Let's begin with the surface that our binder was modelled to cover: a stretch of helix, with nearby strands and loops, on a polymerase nucleotidyl transferase domain-containing protein from Clostridia.

Here is the target: MDEKIIYSMAKRIEEKFNPEKIIVFGSWAKGEAGPNSDVDILVIMDCAREKKRQMQVAIRKELREFKVPKDVIVASLSDINKHKDSWWTVYHPALKEGVVMYER

And here is the starting design, a 73-residue minibinder with two helices: HLNLSPKERLRLLEAIYDEVVFRIRVARFKKQFYKNLLKREGYSPRTDRKVKIHQAMINILRAMEGELEDLYD

Backbone model:
Amino acid sequence: MDEKIIYSMAKRIEEKFNPEKIIVFGSWAKGEAGPNSDVDILVIMDCAREKKRQMQVAIRKELREFKVPKDVIVASLSDINKHKDSWWTVYHPALKEGVVMYER
Amino acid sequence: HLNLSPKERLRLLEAIYDEVVFRIRVARFKKQFYKNLLKREGYSPRTDRKVKIHQAMINILRAMEGELEDLYD
Repeated sequence: MDEKIIYSMAKRIEEKFNPEKIIVFGSWAKGEAGPNSDVDILVIMDCAREKKRQMQVAIRKELREFKVPKDVIVASLSDINKHKDSWWTVYHPALKEGVVMYER
Repeated sequence: HLNLSPKERLRLLEAIYDEVVFRIRVARFKKQFYKNLLKREGYSPRTDRKVKIHQAMINILRAMEGELEDLYD
């Protein structure tokens, strides 16, 4: 299991999208990852709510060359702090258990 | 072929994409739930089958997610 791939993905996101924070969570962050485990990535950005989907797609397309299964979720700081989003079950585990890979 | 405006096509694409992403998260959550149940209560063919079903759902949904992402071009 090559952690260098995870750092390379985080670096690519940092360089191309200039996010506020990048958090890796799920089985990788908990040290429970197997060879087929998904890499769960939360990207916190200062972007309008209606632009989150476009940004998520752009990030996922940029990361396609990395041959590991991955999920990318884009959120604003407001989304994280208010806990009013339908994604509560995603944001909360990332904040509680995640590893911060990048923070502006 | 439905005769949709470009704006209507984008809104439909966005709605479908959001649903697919949501369903991936649900399926992953359910898969993990049943995996934890196997660990806690021991092997069960019925519970193991649920893990496999949700993994298959994830695989199908990720393929759809990729195709939908290509339509944003």

The target's helix was rich in basic residues, including R53, R60, K61 and R64, while its loops and strands supplied the acidic D38, D40 and D71. All structures and binding effects here were predicted by a model, and none is an experimental result. Each mutant was compared with the best design so far, which we'll call the template.

## Mutant 1: T47→I

T47→I was predicted to be neutral. It replaced a small hydroxyl-bearing side chain on binder helix 2 with a hydrophobic one. Neither version could be placed reliably on the target, and the starting design remained the template.

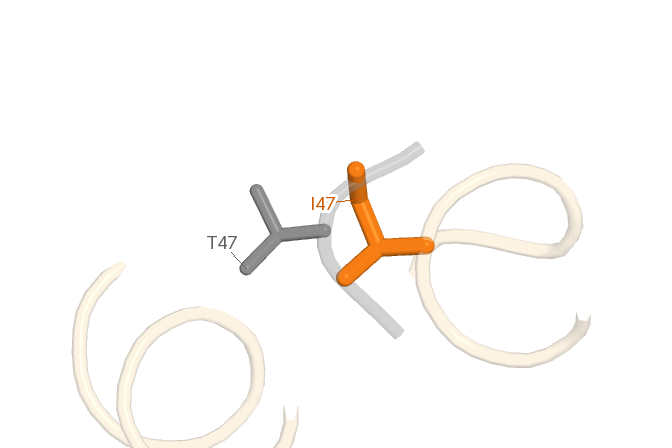
T47→I, with the old side chain in gray and the new in orange; target residues, blue in other close-ups, were too distant to draw. Here and below, any dashes link polar atoms that lie close in one sampled model; the discussion ignores those that don't recur across predictions.

## Mutant 2: D70→E

With D70→E, the modelled interaction got weaker. This helix 2 side chain kept its charge and grew by one methylene, but without a trustworthy binding geometry, contacts could not explain the loss.

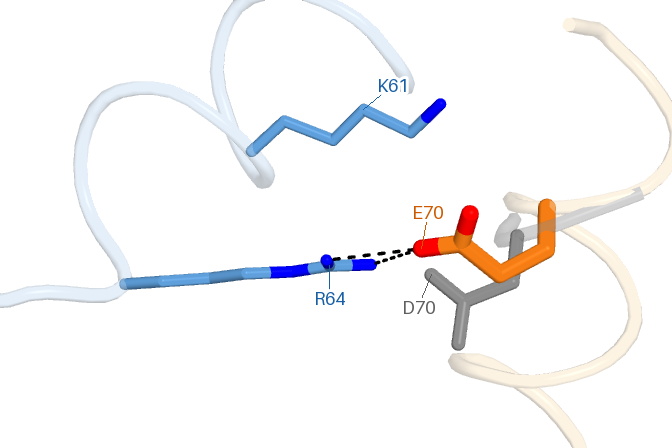
D70→E beside target K61 and R64.

## Mutant 3: R25→I

R25→I was predicted to be deleterious. A long, positive side chain on helix 1 became branched and nonpolar. The binder's placement remained uncertain, and so did the cause.

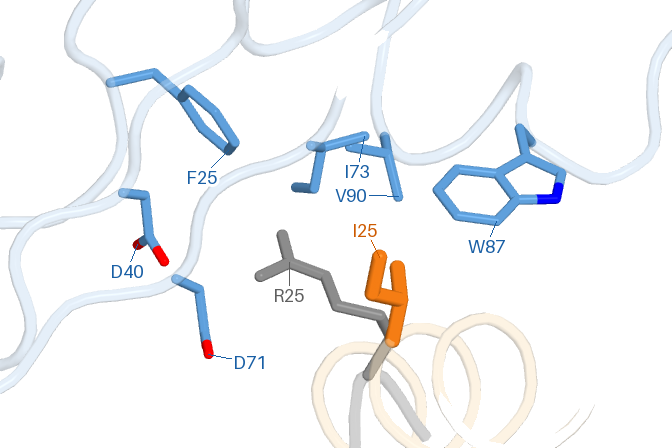
R25→I with target F25, D40, D71, I73, W87 and V90.

## Mutant 4: R62→G

The R62→G mutant was expected to be a weaker binder. Glycine removed a positive charge and may have loosened helix 2, though there was no dependable complex in which to examine either effect.

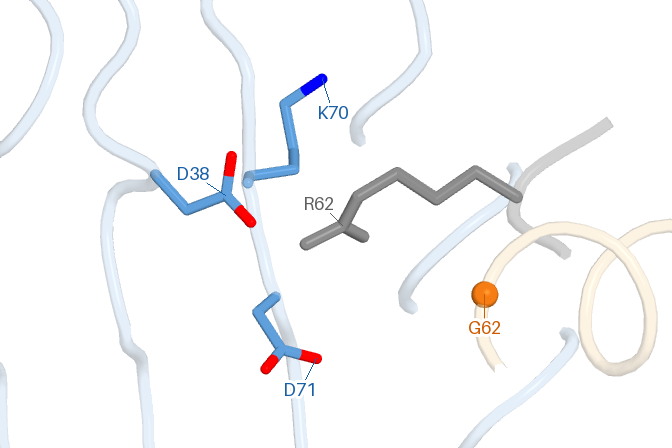
R62→G near target D38, K70 and D71.

## Mutant 5: E69→D

E69→D was predicted to be highly beneficial. Where the template had no well-defined placement, we now had an interface to look at. Binder D69, on helix 2, rested against target V57, formed a salt bridge with R60 and made a backbone hydrogen bond with K61. Aspartate is shorter and less flexible than glutamate, so it may have fitted more readily against this basic helix. This mutant became the template.

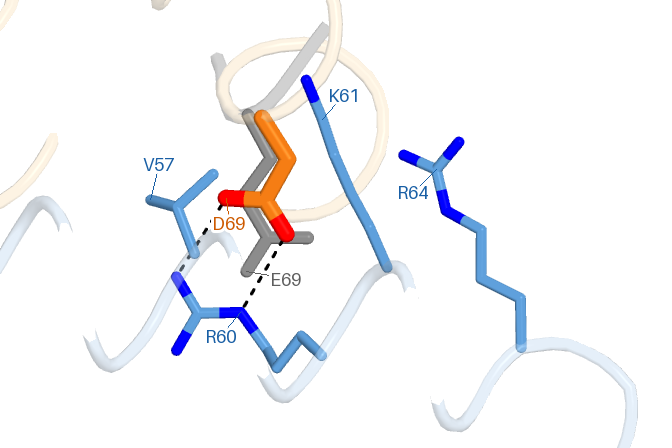
E69→D among target V57, R60, K61 and R64.

## Mutant 6: R28→K + D69→A

R28→K + D69→A was predicted to be severely damaging. In the template, R28 on helix 1 lay against target D38 and formed salt bridges with D38, D40 and D71. Lysine kept the charge but lacked arginine's broad hydrogen-bonding group, while alanine removed the carboxylate paired with target R60. The binder no longer docked convincingly, and either mutation could have been responsible.

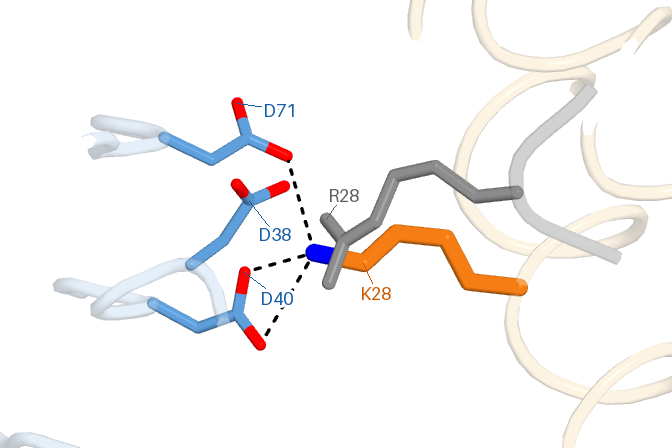
R28→K with target D38, D40 and D71.

## Mutant 7: E65→Q

The modelled interaction got stronger with E65→Q. On helix 2, the glutamate had formed a salt bridge with target R60; glutamine stayed against that arginine and hydrogen-bonded to it instead. Binder Y72 also gained a backbone hydrogen bond with target K61. Why might losing a charge help? Perhaps a neutral partner suited an arginine already paired with binder D69. Q65 was carried forward.

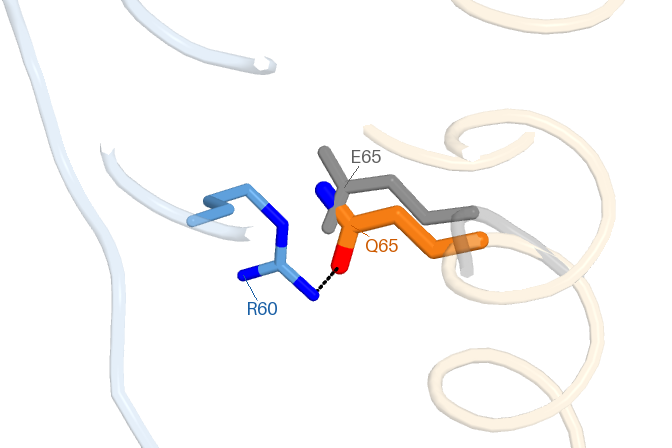
E65→Q next to target R60.

## Mutant 8: Q55→V

Q55→V was predicted to be tolerated, with no clear gain. The helix 2 glutamine had only grazed target N36, and valine found no lasting partner. Although a salt bridge appeared between binder K31 and target D38, the template stayed as it was.

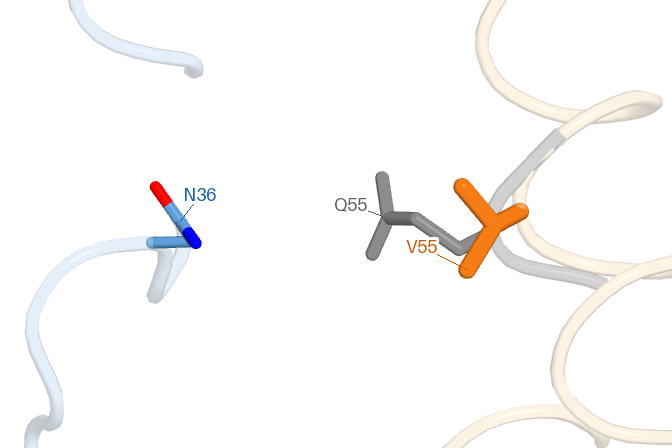
Q55→V near target N36.

## Mutant 9: D18→L + R28→H

D18→L + R28→H was expected to give a much weaker binder. Leucine removed the helix 1 charge that had paired with target R53. Histidine, shorter than arginine and mostly uncharged, seemed a poor substitute beside target D38, D40 and D71. No reliable complex remained, and the two effects could not be separated.

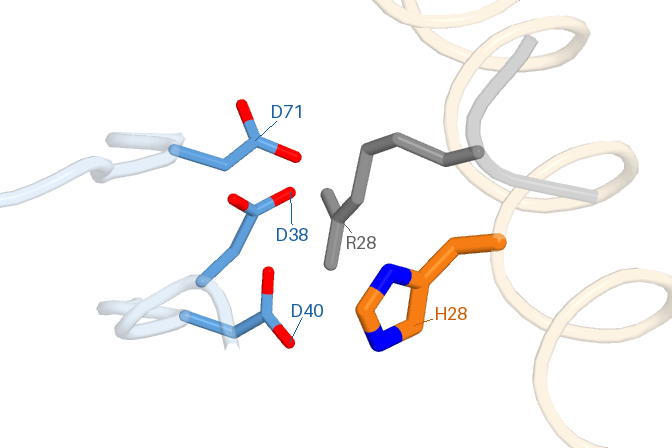
R28→H alongside target D38, D40 and D71.

## Mutant 10: K52→E + M57→I

K52→E + M57→I was predicted to be neutral. Neither helix 2 position engaged the target consistently, before or after, which probably explains why even a charge reversal mattered so little. The pair was not kept.

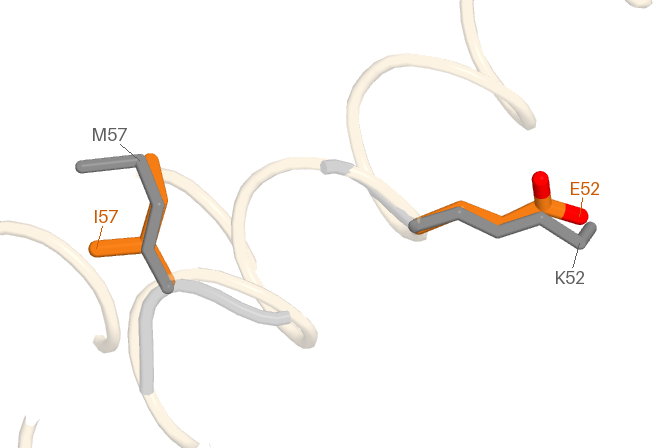
K52→E + M57→I, with no target residue near enough to draw.

## Mutant 11: Y17→Q + R62→K

With Y17→Q + R62→K, the modelled interaction got far weaker. The helix 1 tyrosine had lain against target R53 and V57, and the helix 2 arginine had paired with target D38. Afterwards, the binder's position became uncertain. Losing the aromatic surface, reshaping the positive group, or both could have been the cause.

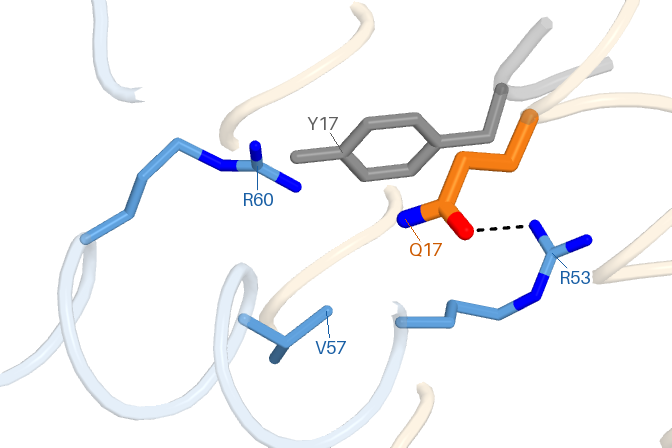
Y17→Q with target R53, V57 and R60.

## Mutant 12: R28→E

R28→E was predicted to be strongly deleterious. Here we can read position 28 on its own. Its salt bridges with the target's aspartates disappeared, and a negative charge sat near D38 and D71, presumably repelling them. Binder R25 and R62 picked up contacts with target D71, but R62 also approached the like-charged target R60, and the rearrangement did not compensate.

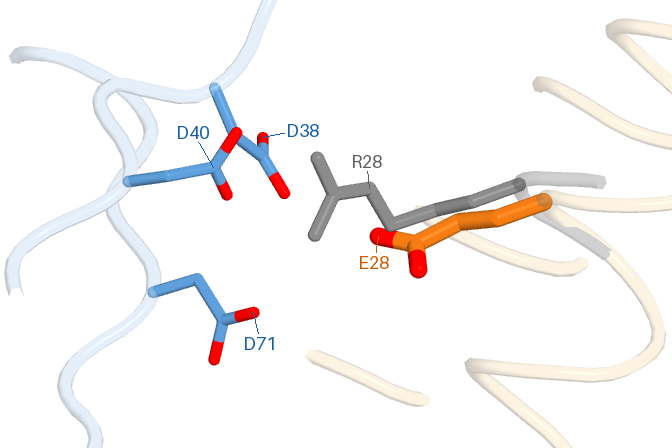
R28→E beside target D38, D40 and D71.

## Mutant 13: D70→I

The D70→I mutant was expected to be a far weaker binder. Near the end of helix 2, the aspartate had formed a salt bridge with target R64. Isoleucine could offer no such pairing, and the model lost its clear binding arrangement, suggesting that this charge helped anchor the helix.

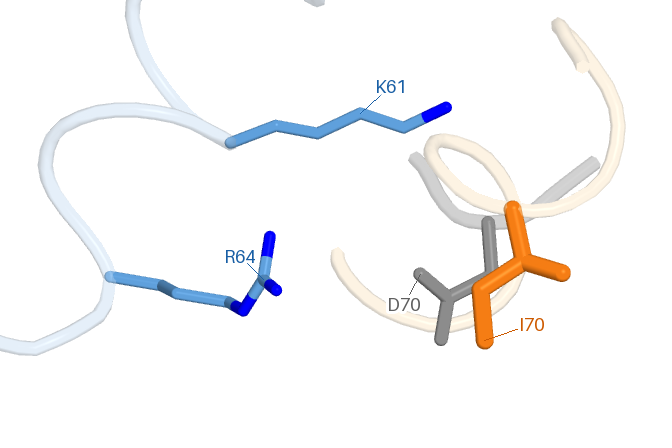
D70→I near target K61 and R64.

## Mutant 14: L12→F + D69→E

L12→F + D69→E was predicted to be damaging. Position 12, on helix 1, made no persistent target contact in either form. Binder E69 retained the aspartate's contacts, leaned on target R60 and added a salt bridge with R64. Elsewhere, binder R28 settled against target D71 and binder D73 paired with target K61, but binder Y72 lost its contact with target Q54 and its hydrogen bond with K61. The longer acid may have disturbed the binder's tail, although this pair did not isolate it.

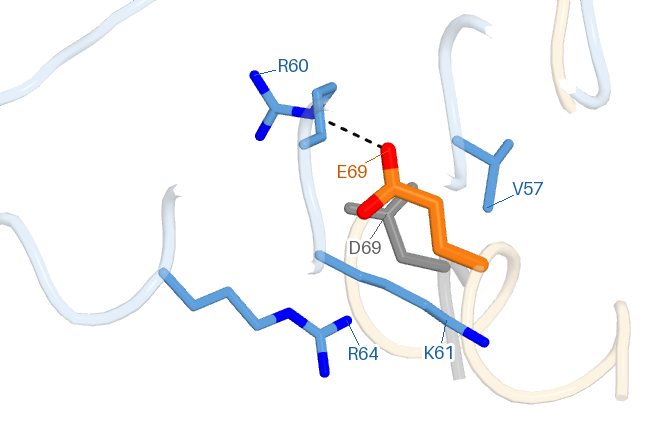
D69→E with target V57, R60, K61 and R64.

## Mutant 15: E14→N + K31→R

E14→N + K31→R was predicted to be advantageous. On helix 1, position 14 traded its salt bridge with target R53 for packing against that residue. Binder K31 had only brushed target N36, whereas arginine formed a salt bridge with D38. Binder Y17 also gained a hydrogen bond to target R60. Fuller engagement of the acidic patch was a plausible reason, but neither mutation could be credited alone. Both entered the template.

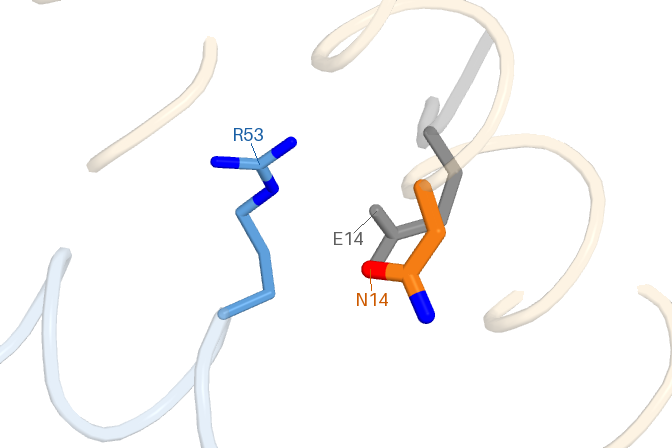
E14→N beside target R53.

## Mutant 16: D69→E

With D69→E alone, the modelled interaction got weaker. Glutamate again added packing against target R60 and a salt bridge with R64. Binder N14 gained a hydrogen bond to target R53, while binder Y17 lost its bond to target R60. The contacts did not fully explain the result, but the extra length may have cost more in neighbouring geometry than it gained locally.

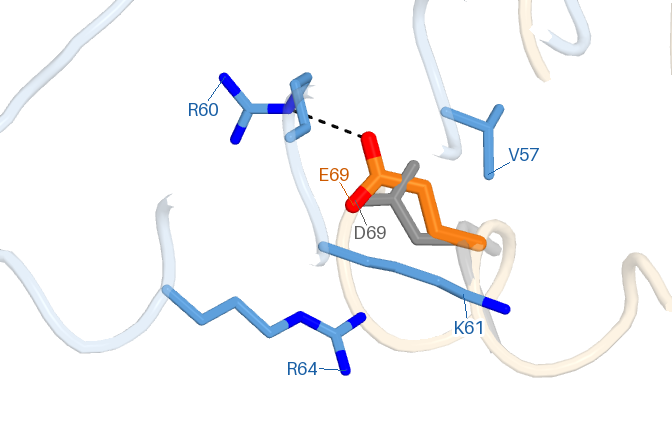
D69→E among target V57, R60, K61 and R64.

## Mutant 17: V21→W + Q65→R

V21→W + Q65→R was predicted to be highly deleterious. On helix 1, valine had scarcely reached target R53, and tryptophan now lay against I73. On helix 2, arginine formed a salt bridge with target D71 and a hydrogen bond to the backbone of K70, but it also pressed a positive charge against R60, where glutamine had hydrogen-bonded. Binder Y72 lost contact with target R53. Repulsion, tryptophan's bulk, or both may have outweighed the new contacts.

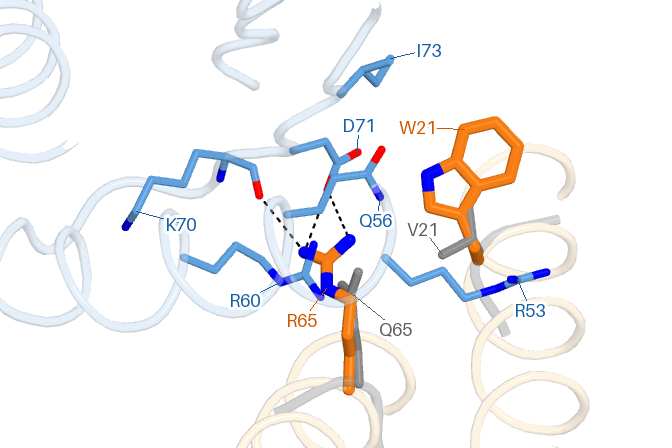
V21→W + Q65→R with target R53, Q56, R60, K70, D71 and I73.

## The design and its target

The best design overall was mutant 15, carrying E14→N + K31→R + E65→Q + E69→D. It was expected to be a much stronger binder than the starting design.

Here is its sequence: HLNLSPKERLRLLNAIYDEVVFRIRVARFKRQFYKNLLKREGYSPRTDRKVKIHQAMINILRAMQGELDDLYD

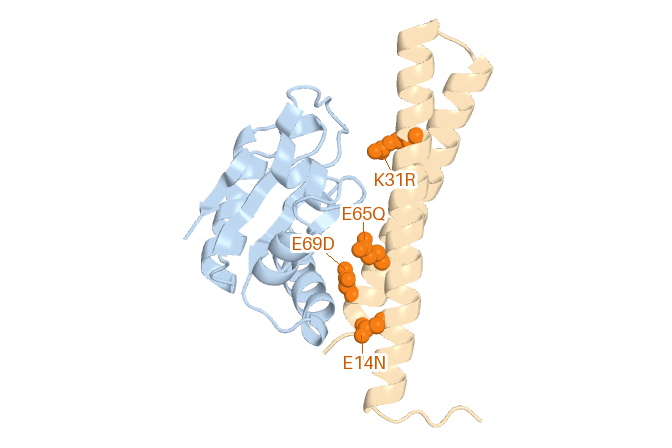
The final complex, with the target in pale blue, the binder in pale orange and side chains that differ from the start as orange spheres.

So what did this target want? Opposite its acidic D38, D40 and D71, the predictions favored arginines at binder positions 28, 31 and 62, with the clearest evidence at 28. Along its basic helix, they favored short acids: binder D69 for target R60 and binder D70 for target R64, with glutamate faring worse at both. Neutral, hydrogen-bonding glutamine was preferred at binder position 65. Binder Y17 and Y72 laid aromatic surface against target R53 and V57, and binder N14 and D18 also met R53, though none of these was tested alone.

The predictions argued against an acid at binder position 28, isoleucine at 25 or 70, glycine at 62 and, less certainly, a positive charge at 65. Overall, they favored complementary charges on side chains of suitable length over simply adding contacts.